A nanobody against UDP-N-acetylglucosamine 2-epimerase

This site posed a problem of mixed chemistry: a loop of small and hydrophobic residues, flanked by acids, with basic side chains and a tryptophan nearby. A binder had to cover nonpolar surface while accommodating the charges around it. The target was UDP-N-acetylglucosamine 2-epimerase from Coriobacteriaceae, possibly just one domain of it. All structures and binding outcomes here were computed predictions, and none was measured in an assay.

The target sequence: MVDSIQDVCFAGDGRLRLLIVVGTRPEIIRLSEVIKKCRRHFDCLLAHTGQNYDYTLNGIFFRDLGLDDPDVYLDCAGDDLGSSIGNIIDRSYKLMAWVKPDALLVLGDTNSCLSAIPAKRLHIPIFHMEAGNRCR

The starting nanobody: DVQLVESGGGVVQPGGSLRLSCVASGYTFSLLIFGWYRQAPGKEREKVAHIDRSGEAFYADSAKGRFTISRDESKNTVYLQMNSLRPEDTAAYYCRAHLKDERSYYWGQGTLVTVSS

Co-folded model of the target and the binder:
Amino acid sequence: MVDSIQDVCFAGDGRLRLLIVVGTRPEIIRLSEVIKKCRRHFDCLLAHTGQNYDYTLNGIFFRDLGLDDPDVYLDCAGDDLGSSIGNIIDRSYKLMAWVKPDALLVLGDTNSCLSAIPAKRLHIPIFHMEAGNRCR
Amino acid sequence: DVQLVESGGGVVQPGGSLRLSCVASGYTFSLLIFGWYRQAPGKEREKVAHIDRSGEAFYADSAKGRFTISRDESKNTVYLQMNSLRPEDTAAYYCRAHLKDERSYYWGQGTLVTVSS
């Protein structure tokens, strides 16, 4: 678990260090074009919470959307929703403390946005993308 | 296509120091992120430190305050200065290069460090 977090780092090439956290197929679909743009313009890392047991299919899903695989999987699925929520907070904290992003990007109204809790405590600016957006 | 050659390992007494070197070739040095990893017999490989393209260094808790990673662009070399060595630092130490945009990792052959009296 900790080993996968320790495998990732930003390039440190002078561009803004942006961490994006996603965890479900709807999030990834809605953010897919944003992710592509962020990877082109920023020093970007994509983390997948792994909050569902459908972990092995996510790689195929990313490829079908034209996305590179996540840079790190956090393996946050627990025995129930509560433990999965706890894992998202804990492991996203450890990731951010390790890689030290300049900013976090999450989709609102999702479990992945729970990563904003440790980001706020680490003083990392947060970009919340609007969820559920018929009007935005 | 990135080649990494580690050196500087050896036998040292507790409290001693060693400097490990990793010479990189086969790619533009300034575009690579480097790390040092170690593996003790019967244990999983663990991270020690890494240094990004800007020269900012990051350390595992086990290394903080004792180890320093650095990079020398003129020699295409990454160093790990290890001070205040302890028996639990005994391991094979591996250099890793990471080419982030291609999501590629390259490993050296390792150099053995033994800390014993």
């Amino acid at each position: 678990m900790v080993d996968s977090i320790q495998d990732v780092c930003f390039a440190g090439d002078g561009r803004l260090r942006l961490l994006i956290v996603v965890g479900t197929r709807p999030e990834i679909i809605r953010l897919s074009e944003v992710i592509k743009k962020c990877r082109r313009h920023f020093d970007c890392l994509l983390a997948h919470t792994g909050q569902n047991y459908d972990y092995t299919l996510n790689g195929i899903f990313f490829r079908d959307l034209g996305l590179d695989d996540p840079d790190v999987y956090l393996d946050c699925a627990g025995d129930d929703l509560g433990s999965s929520i706890g894992n998202i907070i804990d492991r996203s904290y450890k990731l951010m403390a390790w890689v030290k992003p300049d900013a976090l990007l999450v989709l609102g109204d999702t479990n992945s946005c729970l990563s904003a809790i440790p980001a706020k405590r680490l003083h990392i600016p947060i970009f919340h993308m609007e969820a559920g957006n018929r009007c935005r | 296509d990135v080649q990494l050659v580690e050196s500087g390992g050896g036998v040292v007494q507790p409290g001693g120091s060693l400097r490990l070197s990793c010479v990189a070739s086969g790619y533009t040095f300034s575009l690579l992120i480097f790390g040092w990893y170690r593996q003790a017999p019967g244990k999983e490989r663990e991270k020690v430190a890494h240094i990004d393209r800007s020269g900012e260094a990051f350390y595992a808790d086990s290394a903080k305050g004792r180890f320093t990673i650095s990079r020398d662009e003129s020699k295409n070399t990454v160093y790990l200065q290890m001070n205040s060595l302890r028996p639990e630092d005994t391991a094979a130490y591996y250099c890793r290069a990471h080419l982030k945009d291609e999501r590629s990792y390259y490993w050296g052959q390792g150099t053995l460090v033994t800390v014993s009296s």

Numbering ran sequentially along each chain, without an antibody scheme. Mutations were always in the binder, and the residues they touched were the target's. Each step was compared with the working design, the best so far, which changed only when a variant improved on it.

Step one was D to S at position 52, in CDR2, where the aspartate lay against target G12. Predicted affinity decreased, and the model could not place the binder with confidence. Trading the acid for a small polar group was evidently not enough.

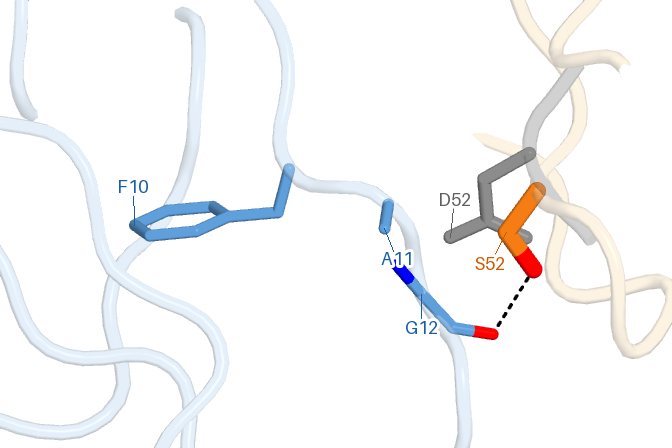
D to S at position 52 near target F10, A11 and G12, with the old side chain gray, the new one orange and the target blue. The close-ups each come from a single predicted structure, whose polar contacts are dashed; the text counts only contacts that most of the models share.

Step two was R to N at position 53, also in CDR2. The arginine rested on target A11 and D13, formed a salt bridge with D13, and hydrogen-bonded to A11 backbone to backbone. The mutation was predicted to weaken binding and left the pose uncertain, probably because neutral asparagine cannot replace the salt bridge.

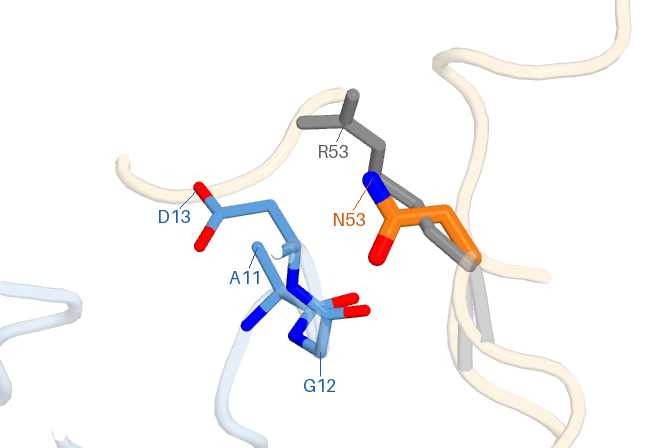
R to N at position 53, overlaid on the earlier pose, with target A11, G12 and D13.

Step three combined H to Y at position 50, S to D at 54 and R to Q at 96. In CDR2, H50 touched target C9 and W98, and S54 shared a backbone hydrogen bond with G12. In CDR3, R96 paired with target D7. The variant was less likely to bind, by the model. No reliable pose emerged, and no single mutation could be blamed.

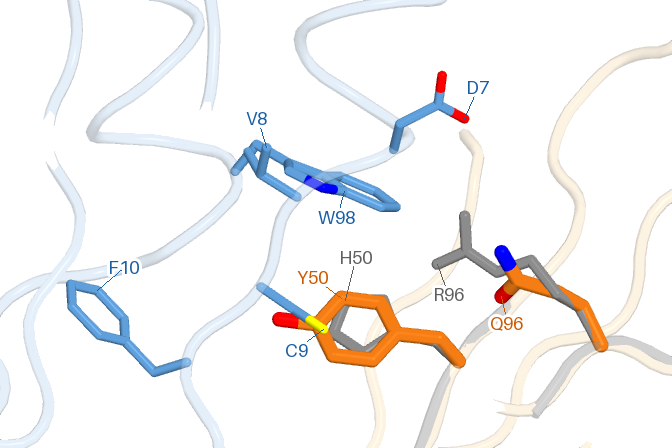
H to Y at position 50 and R to Q at 96, overlaid on the earlier pose, with target D7, C9 and W98.

Step four made R to S at position 53, F to T at 58 and R to G at 96. The arginines had paired with target D13 and D7 respectively, while CDR2's F58 leaned on target K100. Predicted affinity decreased, with no dependable pose. Every replacement was smaller, so the combined loss of surface and charge may have mattered.

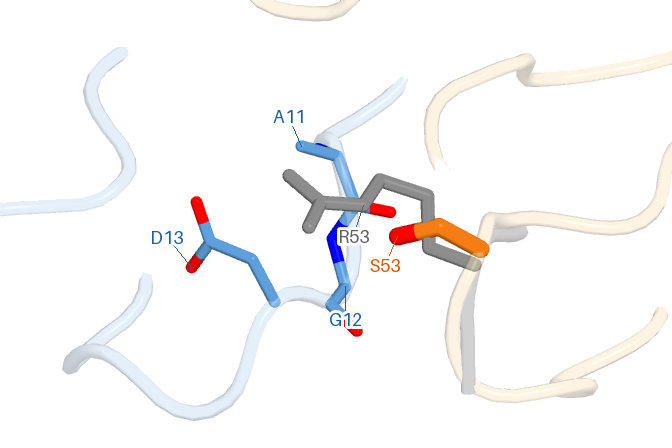
R to S at position 53, overlaid on the earlier pose, beside target A11, G12 and D13.

Step five was T to P at position 28, a CDR1 residue without lasting target contact. Predicted affinity was essentially unchanged. Proline also stayed clear of the target, which probably explained the indifference, and the working design kept threonine.

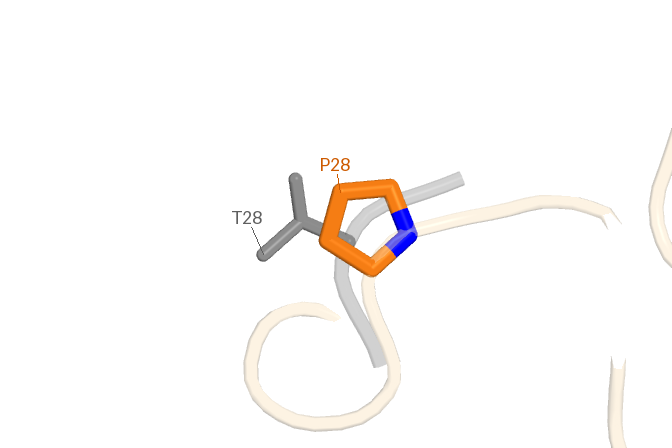
T to P at position 28, with no target residue close enough to draw.

Step six isolated R to S at position 53, the partner of target A11 and D13. This was predicted to weaken binding, and the binder's placement became doubtful. Serine, like asparagine, lacks arginine's reach and charge, so this mutation could have contributed to the result of step four.

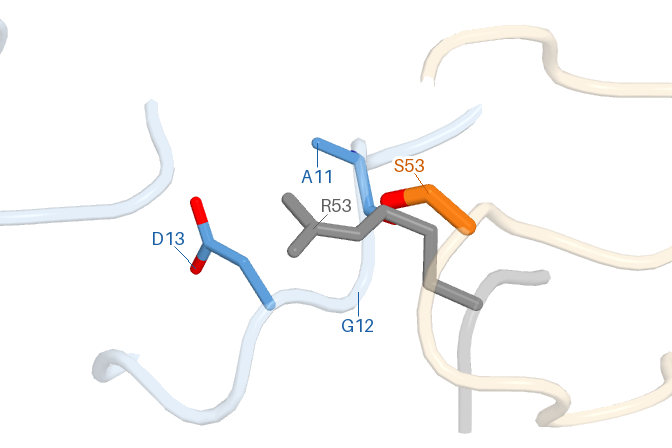
R to S at position 53 with target A11, G12 and D13.

Step seven changed CDR3: R to K at position 96, K to G at 100 and R to G at 103. R96 had paired with target D7. Binder K100 touched F10, A11 and L45, paired with D43 and hydrogen-bonded to the C44 backbone. R103 paired with D71 and bonded to the D69 backbone, and both K100 and R103 sat near the like-charged target R39. Predicted affinity decreased, without a trustworthy pose. Losing those long side chains plausibly outweighed any relief from repulsion, though the effects were inseparable.

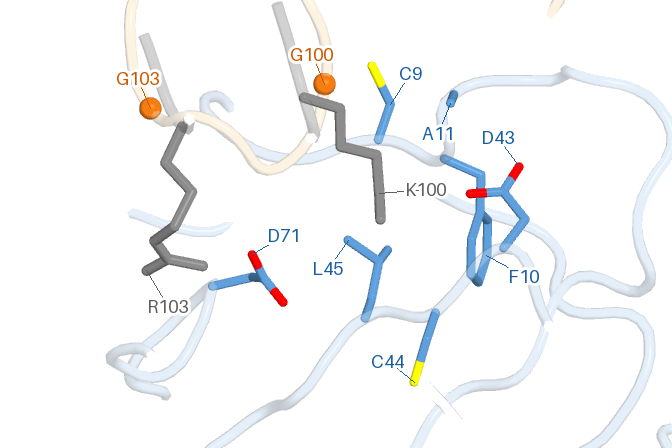
K to G at position 100 and R to G at 103, with target F10, A11, D43, L45 and D71.

Step eight was D to W at position 52, against target G12. The model rated this variant less likely to bind and settled on no clear pose. The rigid indole may have been too bulky so close to the target loop.

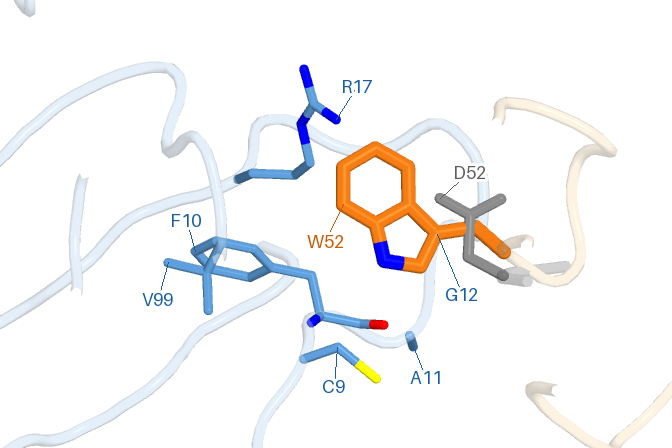
D to W at position 52 near target C9 through G12, R17 and V99.

Step nine put another residue against target G12, with D to R at position 52. Predicted affinity decreased and the pose was unresolved. A long cation may have been unwelcome near target R17 and K100.

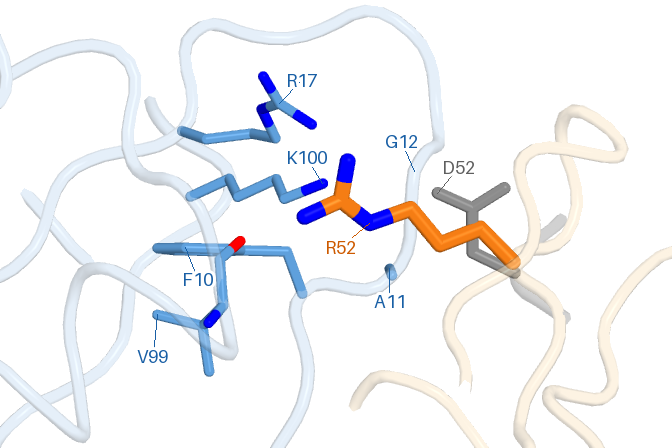
D to R at position 52, overlaid on the earlier pose, with target G12, R17 and K100.

Step ten joined I to L at position 33, H to N at 50 and D to G at 101. CDR1's I33 touched target C9 and A11, H50 touched C9 and W98, and CDR3's D101 only grazed R15. Together they were predicted to weaken binding. Packing around C9 might have suffered, but no firm pose was available to show it.

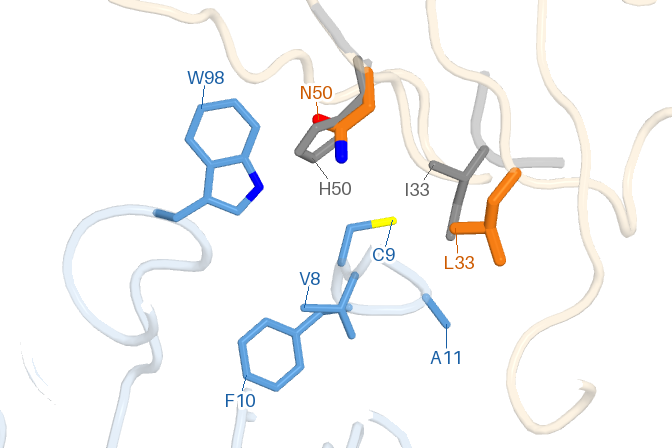
I to L at position 33 and H to N at 50, with target C9, A11 and W98.

Step eleven made H to E at position 50, R to S at 96 and K to T at 100. These residues had met target C9 and W98, D7, and the patch around F10 and D43, respectively. The variant was less likely to bind, by the model, and lacked a convincing pose. An acid beside nonpolar surface or the shortening at 100 could have been responsible.

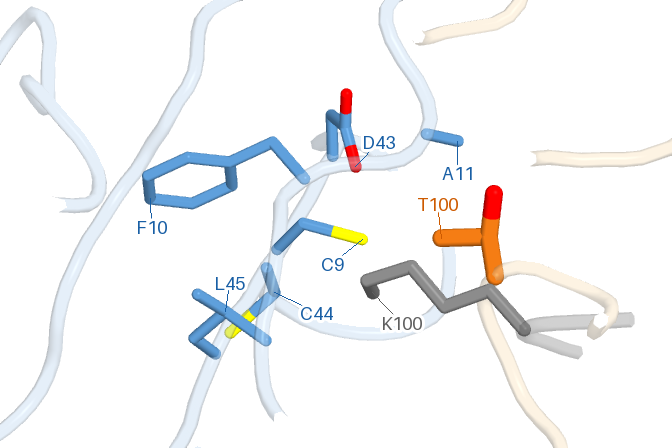
K to T at position 100, overlaid on the earlier pose, with target F10, A11, D43 and L45.

Step twelve was R to L at position 96, whose arginine paired with target D7. Predicted affinity increased, and this became the working design. Leucine made no persistent target contact, but binder framework residue Y37 now hydrogen-bonded to D7, and binder F58 gained contact with W98. Removing arginine perhaps let the surfaces settle differently. The salt bridge was dispensable, so its loss alone could not explain the earlier results.

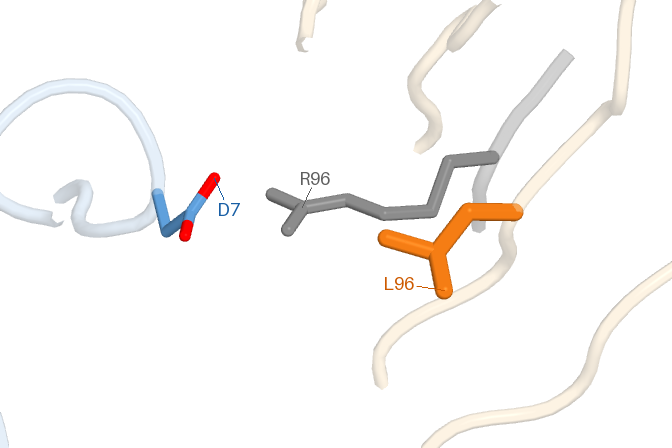
R to L at position 96 with target D7.

Step thirteen combined D to L at position 52, Y to H at 59 and Y to K at 105. D52 lay on target G12, CDR2's Y59 brushed W98, and CDR3's Y105 by then had no stable contact. The combination was predicted to strengthen binding, and all three were carried forward. L52 spread across target C9, F10, A11 and G12, while H59 and K105 remained peripheral and binder R103 lost contact with D68. A medium-sized hydrophobe on this nonpolar stretch was the likeliest explanation, although leucine was never tested alone.

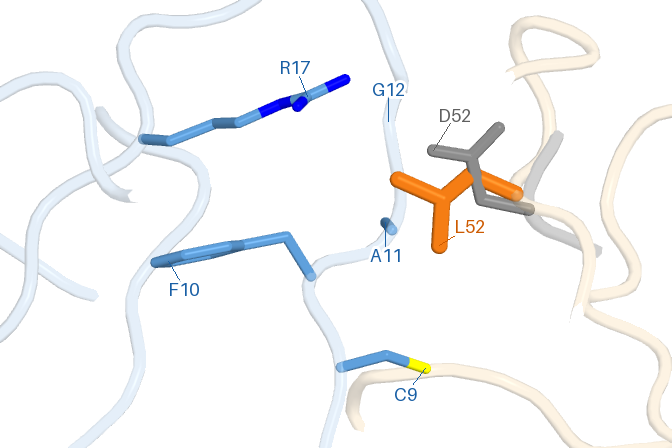
D to L at position 52 with target C9 through G12 and R17.

Step fourteen was L to E at position 52, where leucine covered target C9 through G12. Predicted affinity decreased sharply, and confidence in the pose vanished. Burying a carboxylate there was probably costly. With serine, tryptophan and arginine, this suggested that both size and nonpolar character mattered.

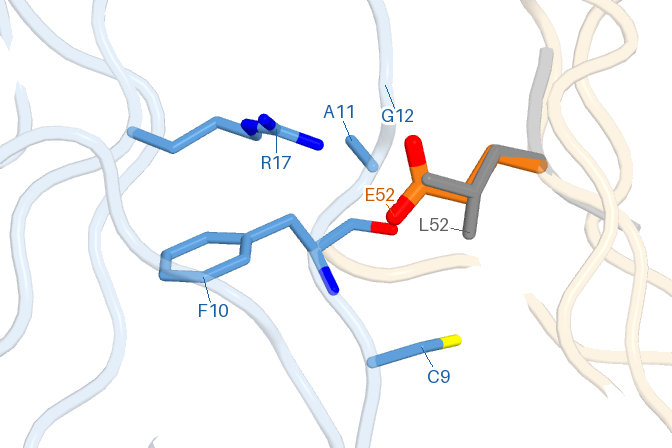
L to E at position 52 with target C9 through G12 and R17.

Step fifteen was I to V at position 33, which touched target C9 and A11. The variant was more likely to bind, by the model, and became the working design. Valine touched only A11, but binder K100 gained a hydrogen bond to the C9 backbone, and R103 regained D68. One carbon fewer may have made room for the lysine.

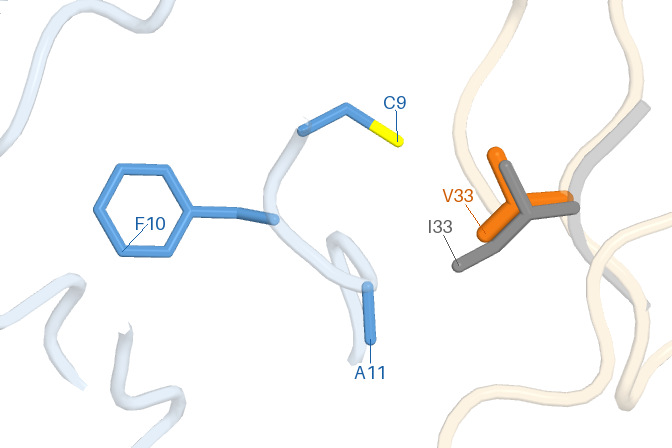
I to V at position 33 with target C9, F10 and A11.

Step sixteen was R to F at position 53, which rested on target A11 and paired with D13. It was predicted to weaken binding greatly. Phenylalanine kept the backbone bond and touched A11, G12 and D13, but the salt bridge was gone. As with asparagine and serine, the missing charge seemed the likely cause.

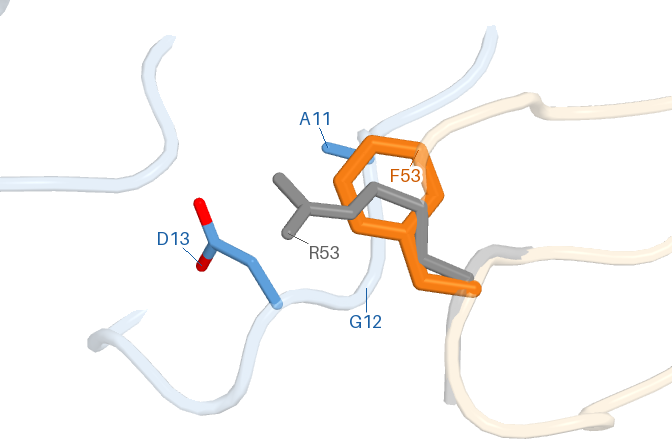
R to F at position 53 with target A11, G12 and D13.

The best design came from step fifteen and carried V33, L52, H59, L96 and K105. Its predicted affinity was far above the starting nanobody's, and its modelled interface was confident.

The final sequence: DVQLVESGGGVVQPGGSLRLSCVASGYTFSLLVFGWYRQAPGKEREKVAHILRSGEAFHADSAKGRFTISRDESKNTVYLQMNSLRPEDTAAYYCLAHLKDERSKYWGQGTLVTVSS

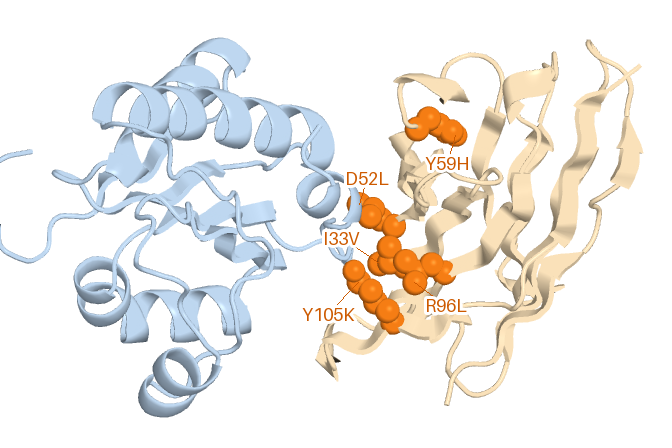
The final complex, with the target pale blue, the binder pale orange and side chains that differ from the start as orange spheres.

The predictions favored compact nonpolar side chains against the target's C9 to G12 stretch, valine at binder position 33 and leucine at 52, with arginine at 53 to meet target D13. At 96 they preferred leucine to arginine, with target D7 bonding to binder Y37.

Other contacts carried the modelled interface without being tested singly. Binder H50 and F58 laid rings against target W98, binder K100 reached C9 through A11, and R103 and E56 paired with target D71 and R17. Binder K47 and S54 hydrogen-bonded to target Q6 and G12. The predictions argued against charged, very small or bulky residues at 52, neutral residues at 53, and stripping the long basic side chains at 100 and 103 together.